The target is a histidine kinase from Bacteroidota, possibly a single domain of the protein.

Target sequence: MKYIPTLLADDFAKGYNIKLLNADTYCWDYPLVYNDGAKRMQFVYLGEITERGKEYLYIRSHLADFSDKLNAMQLLREAELCSLSSICLKPYTLSDGTKVEGVYVQSIFPVELALQNKEAFLNVVHEVANRADAVEKKYLGIDK

Starting minibinder sequence: SPTENEVLIIERAMNVLKLAIYRLSDDADENGNPVLSPRAKELIATLSRLYADLLKRGVDIAEDLEDFIDRYAENPKIRAYLKRVVEEVKREAQ

All structures and outcomes described here are computational predictions, and none rests on a binding measurement.

## Round 1: S37T

The mutation S37T ranks about level with the starting design, which remains the reference, meaning the best design so far and the one on which each round builds. Binder position 37 lies in a loop, where neither serine nor threonine keeps a stable contact with the target.

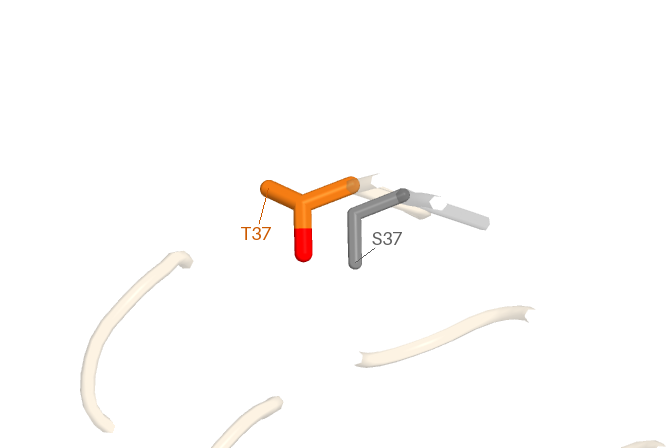
S37T, with no target residue near enough to draw; close-ups show the old side chain in gray, the new in orange and target residues in blue. Throughout, dashed lines are the polar contacts of just the one model drawn; the discussion ignores those that don't recur across predictions.

## Round 2: R49K

R49K leaves predicted binding essentially unchanged and is not kept. In helix 2 of the binder, R49 forms a salt bridge with target D96 and a hydrogen bond to target T98. The shorter lysine keeps the charge but loses both contacts, and only grazes target L94. A hydrogen bond from binder S1 to target D24 also disappears, so these polar links appear to contribute little.

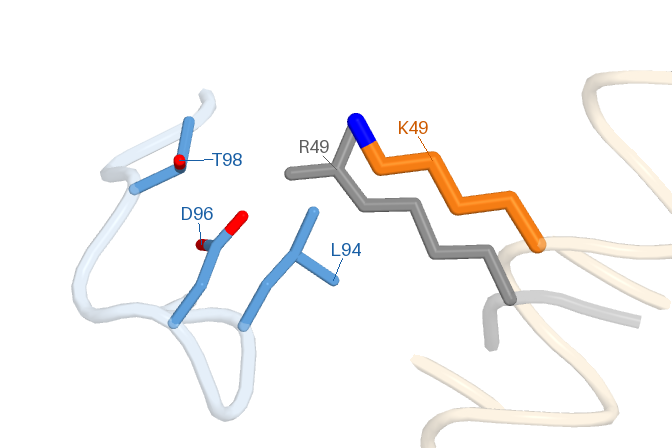
R49K beside target L94, D96 and T98.

## Round 3: N5T

With N5T, the modelled interaction is about as strong as before, and the reference stands. The binder's loop residue N5 rests against target Y92 and T93 and hydrogen-bonds to the T93 backbone. Threonine hardly reaches either residue, which suggests that the asparagine's contacts are dispensable.

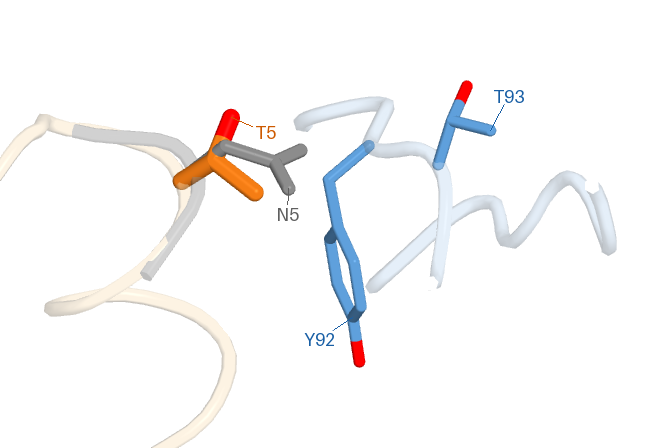
N5T with target Y92 and T93.

## Round 4: L50F

L50F makes no appreciable difference to the ranking and is set aside. The leucine in binder helix 2 only brushes target L94, whereas the larger phenylalanine packs against it. A backbone hydrogen bond also appears between binder E11 and target Y45. These added contacts bring no evident benefit.

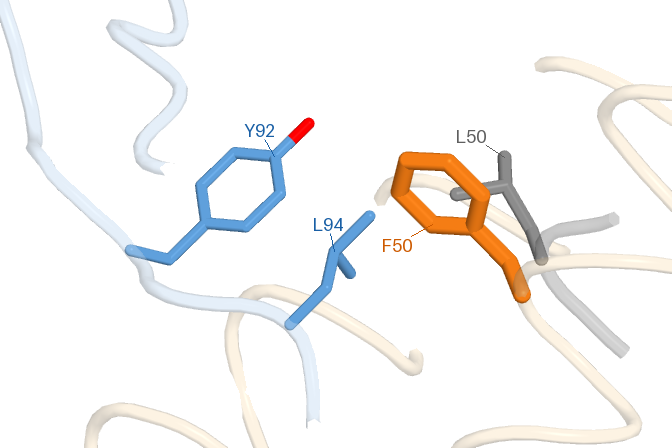
L50F near target Y92 and L94.

## Round 5: I9Y

The modelled interface neither improves nor deteriorates with I9Y, so isoleucine stays. I9, in binder helix 1, lies against target Y92 and L94. Tyrosine instead packs against target T93 and L94 and hydrogen-bonds to their backbone, while binder N5 loses its hold on target Y92 and T93. One set of contacts may simply be replacing another on the same strand.

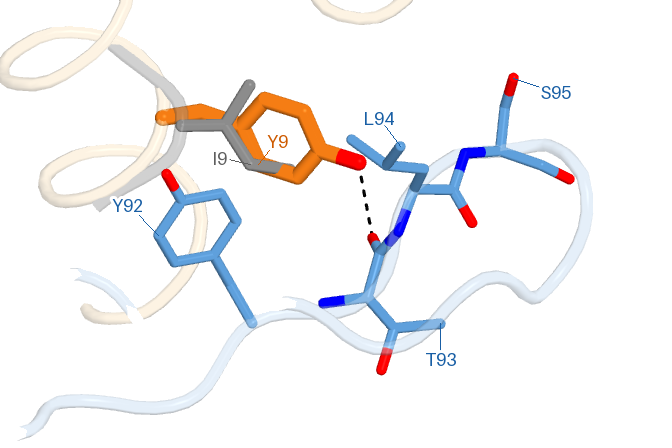
I9Y alongside target Y92, T93, L94 and S95.

## Round 6: S25E+R57N

S25E+R57N ranks about the same as the reference, and neither mutation is carried forward. Position 25, in binder helix 1, has no lasting target contact as serine or glutamate. In helix 2, R57 hydrogen-bonds to the backbone of target T93, and asparagine bonds to target S95 instead, plausibly an even exchange.

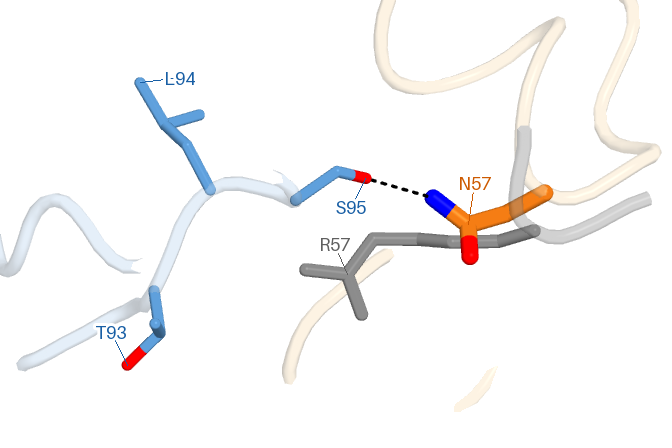
R57N with target T93, L94 and S95.

## Round 7: R23Q+Y72A

R23Q+Y72A is predicted to strengthen binding, and the double mutant becomes the reference. In binder helix 1, R23 hydrogen-bonds to the backbone of target K144, while the neutral glutamine lies against target I142. In helix 3, trimming Y72 to alanine removes its packing with target M41.

Elsewhere, binder R39 comes to rest against target D143 and near the like charge of target K69, and binder S1 and D64 lose their contacts with target D24 and L21, respectively. This mixture does not clearly explain the gain, which cannot be assigned to either mutation alone.

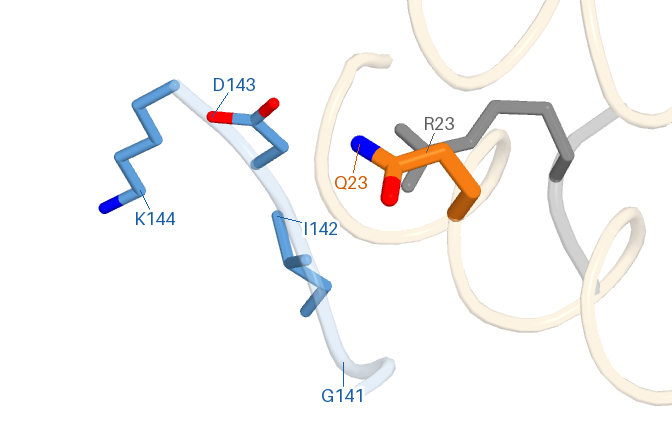
R23Q beside target G141, I142, D143 and K144.

## Round 8: E11I+F68L

Under E11I+F68L the modelled interface deteriorates sharply, and the pair is discarded. E11, in binder helix 1, packs against target Y45, forms a salt bridge with target R60 and hydrogen-bonds to target Y104. Isoleucine touches target Y45 and H62 but can make neither polar interaction. In binder helix 3, leucine retains the partners of F68, target M41 and F43, with a smaller, nonaromatic surface.

Depriving R60 and Y104 of a carboxylate partner is a plausible cause, although loss of the aromatic ring may also matter and the two effects are not separated.

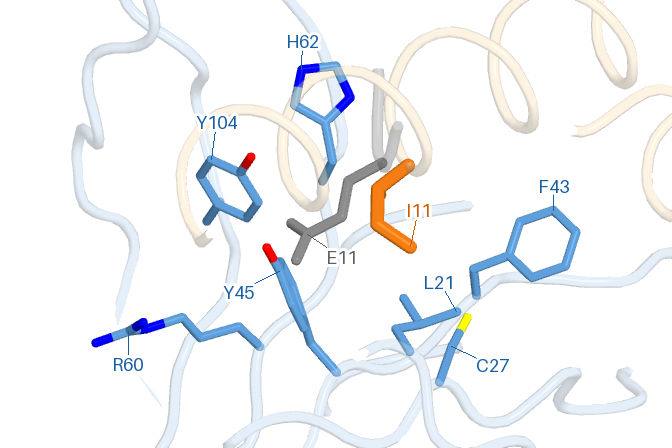
E11I among target residues including Y45, R60, H62 and Y104.

## Round 9: I9V+D53L

I9V+D53L ranks lower than the reference and is dropped. In binder helix 1, valine still meets target Y92 but no longer reaches L94. In helix 2, D53 hydrogen-bonds to both the side chain and the backbone of target S95, whereas leucine keeps only the packing with target L94. Binder R57 also loses its bond to the target T93 backbone. Both mutations loosen the hold on one stretch of the target, and either could be responsible.

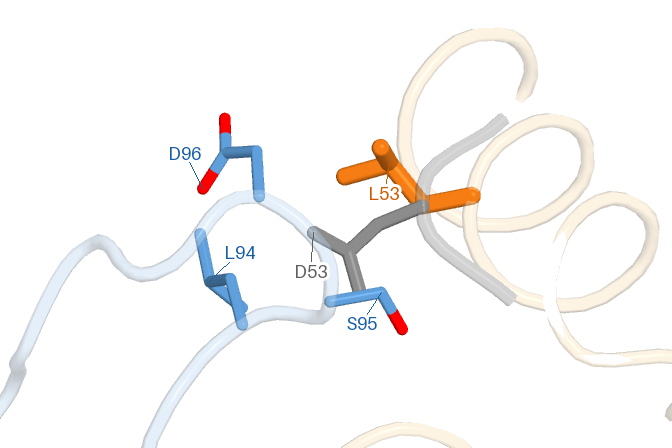
D53L next to target L94, S95 and D96.

## Round 10: L19N

By the model, L19N is about as likely to bind as the reference, which is retained. L19, in binder helix 1, packs against target E136, and asparagine replaces that contact with a hydrogen bond. A polar group seems a reasonable neighbor for a carboxylate, but binder K18 loses contact with target M41 and binder D26 with target I142, perhaps offsetting any benefit.

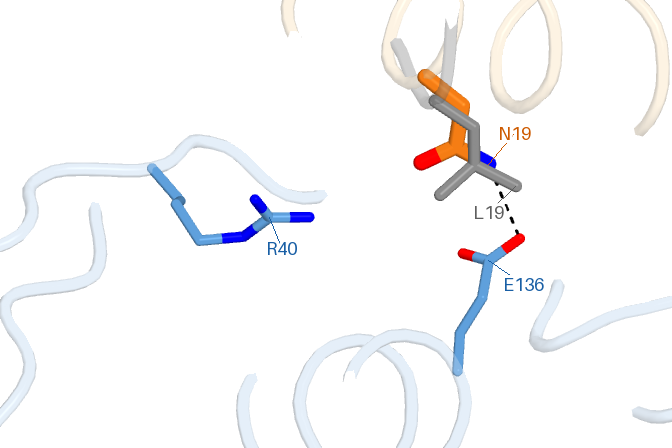
L19N with target R40 and E136.

## Round 11: L8P

The modelled interaction gets stronger with L8P, which joins R23Q and Y72A in the reference. L8, near the start of binder helix 1, contacts target K90, Y92 and Y104. Proline keeps only Y92, and hydrogen bonds from binder N5 to target T93 and from binder N15 to target H62 are lost. Binder P2, however, now packs against target L21.

The contacts alone do not account for the result. Proline is often tolerated in the first turn of a helix, and its rigidity may help to position the binder's N-terminal segment.

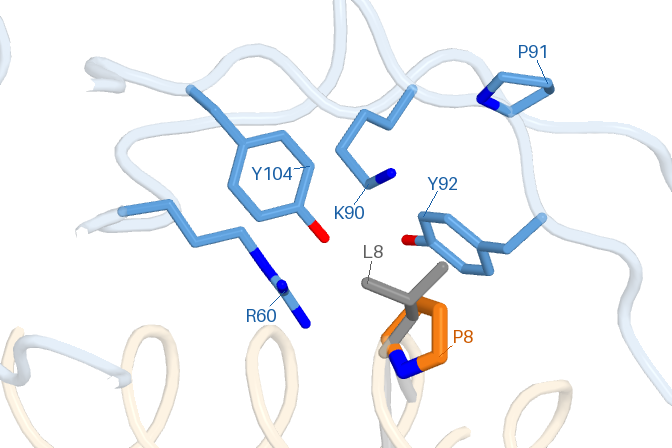
L8P near target R60, K90, P91, Y92 and Y104.

## Round 12: M14R+F68E

M14R+F68E is predicted to weaken binding and is not adopted. M14, in binder helix 1, lies against target F43; arginine preserves this contact and adds a salt bridge with target D29. In binder helix 3, F68 covers target D29, M41 and F43, but glutamate packs only against F43 and brings its negative charge close to D29. Repulsion and reduced hydrophobic cover could outweigh the new salt bridge, though this pair alone cannot apportion the loss.

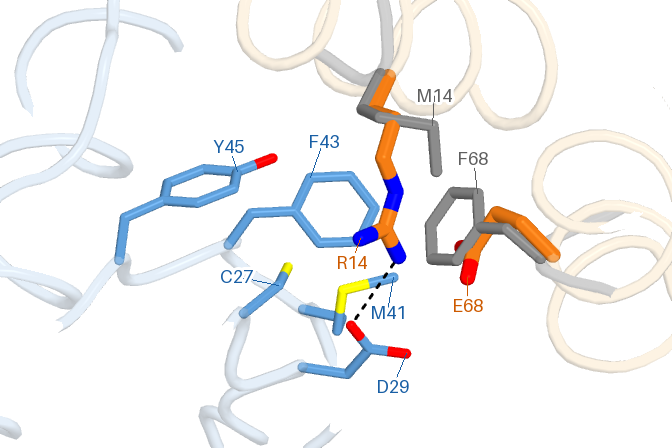
M14R+F68E with target D29, M41, F43 and Y45.

## Round 13: F68N

F68N makes the design far less likely to bind, by the model, and phenylalanine is retained. The small polar asparagine still touches target F43 but gives up target D29 and M41, and binder V7 parts from target L21. As a single mutation, this isolates position 68, and it suggests that the exposed M41 and F43 side chains of the target strand need a broad hydrophobic partner.

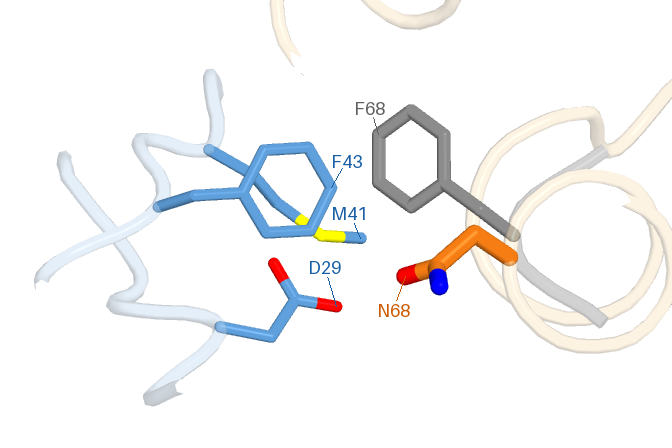
F68N beside target D29, M41 and F43.

## Round 14: M14R+L19V

Predicted binding holds steady with M14R+L19V, leaving the reference in place. Binder R14 again packs against target F43 and pairs with D29, here also hydrogen-bonding to target Y45. Valine at binder position 19 rests against target E136, as leucine does. Nearby, binder N15 trades its hydrogen bond to target E136 for one to target H62.

Unless L19V masks a cost, arginine is tolerated at position 14, which points to F68E as the likelier source of the loss in round 12.

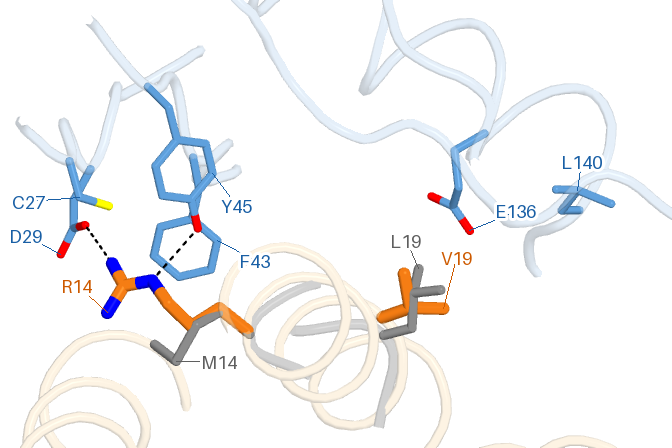
M14R+L19V with target D29, F43, Y45, E136 and L140.

## Round 15: E42Y+R71Y

With E42Y+R71Y the modelled interaction gets weaker, and both original residues stay. E42, in binder helix 2, forms a salt bridge with target K69, while tyrosine finds no consistent partner. R71, in binder helix 3, pairs with target D29 despite lying near the positive target K19; its replacement packs against target M41 instead. The new packing apparently fails to compensate for the lost charge pairs, although their separate contributions are unknown.

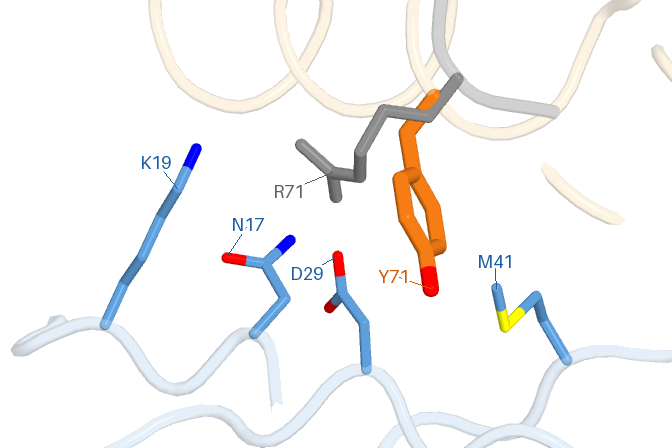
R71Y near target N17, K19, D29 and M41.

## Round 16: L19E

The modelled interface improves with L19E, and the mutation enters the reference. Glutamate keeps the leucine's packing against target E136 and adds a salt bridge from binder helix 1 to target R40. It also sits near the acidic target residues D133 and E136, and binder K18 loses its hydrogen bond to the target M41 backbone. The attraction to R40 seems to outweigh these costs, perhaps because the neighboring K18 tempers the local negative charge.

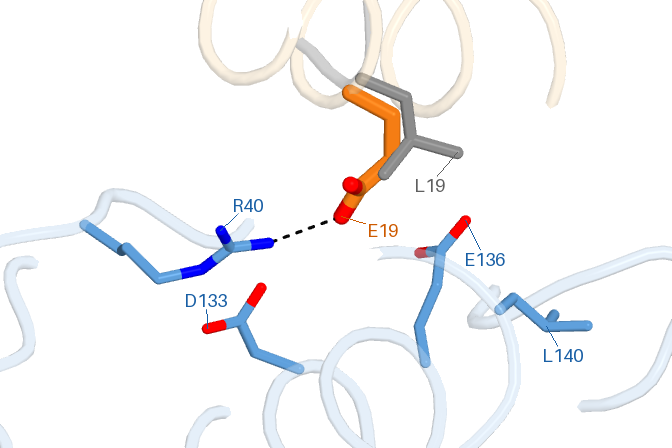
L19E among target R40, D133, E136 and L140.

## Round 17: E19Q

E19Q ranks lower, so the reference keeps glutamate. Glutamine has nearly the same shape but no charge. It packs against target E136 and hydrogen-bonds to it, but the salt bridge with target R40 is gone, as is a backbone hydrogen bond between binder R12 and target H62. Since the designs carrying asparagine or valine also do no better than leucine, the advantage at binder position 19 most likely comes from negative charge.

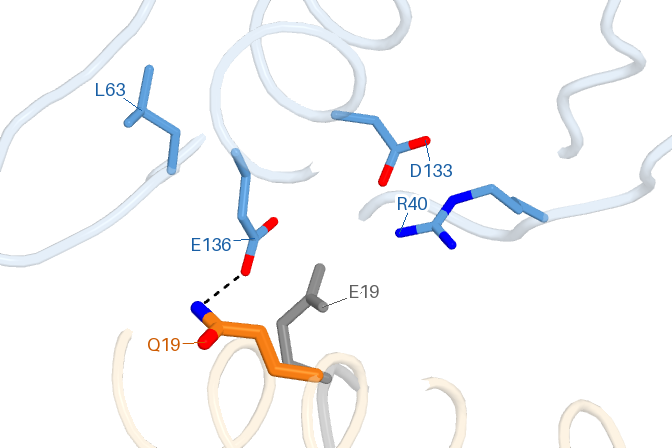
E19Q with target R40, L63, D133 and E136.

## Round 18: V89T

V89T has little effect on predicted binding and is not carried forward. Neither valine nor the similarly shaped threonine engages the target consistently from this site in binder helix 4. Binder R12 loses its packing against target Y92, with no apparent penalty.

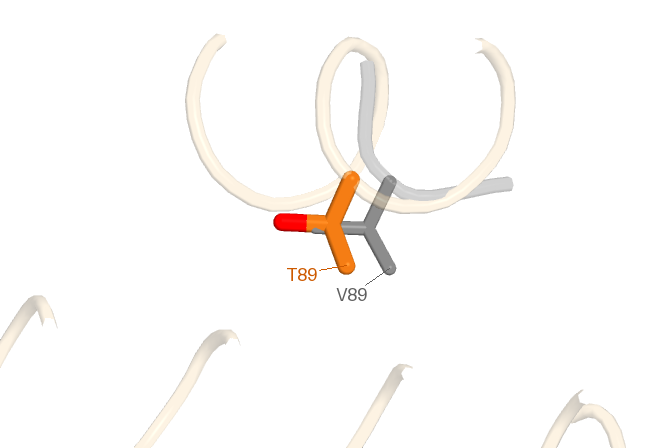
V89T, with no target residue close enough to be shown.

## The final design and its interface

The best design overall is the reference established in round 16, L8P+E19 in its first helix alongside the mutations of round 7, or L8P+L19E+R23Q+Y72A relative to the start. It ranks far higher than the starting design, and its interface is predicted with confidence.

Final sequence: SPTENEVPIIERAMNVLKEAIYQLSDDADENGNPVLSPRAKELIATLSRLYADLLKRGVDIAEDLEDFIDRAAENPKIRAYLKRVVEEVKREAQ

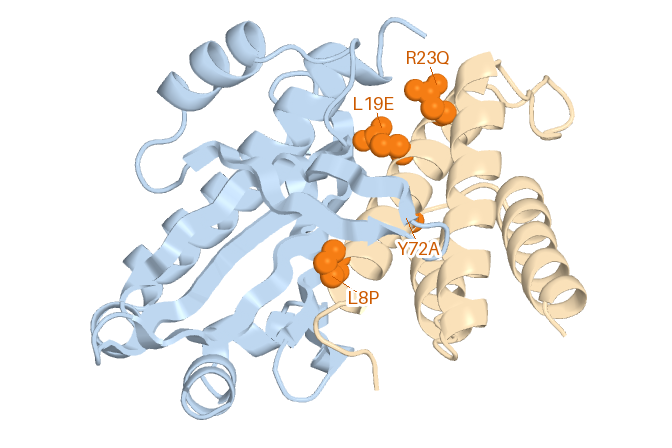
The final complex, with the target in pale blue, the binder in pale orange and side chains that differ from the start as orange spheres.

The predictions favor a binder whose first helix carries most of the interface. Its nonpolar residues cover the target's strands, with V7 and I10 on target L21, P8 and I9 on target Y92, and M14 on target F43. Its charged residues meet complementary partners: E11 pairs with target R60, R12 with target D65, K18 with target D133 and E136, and E19 with target R40.

The clearest preferences, each supported by a single mutation, are for proline over leucine at binder position 8, a negative side chain at 19, and a large hydrophobic residue at 68 in helix 3, where phenylalanine covers target M41 and F43. Evidence from paired mutations is less specific, but favors Q23 together with A72, and the retention of binder E11, of I9 and D53 against target Y92 to S95, and of E42 and R71 opposite target K69 and D29. The substitutions tried at binder positions 5, 25, 37, 49, 50, 57 and 89 make little difference.

By the model, the changes to avoid are a small polar or acidic residue at position 68, neutralization of E19 and, more tentatively, hydrophobic replacements for the charged residues at 11, 42, 53 and 71.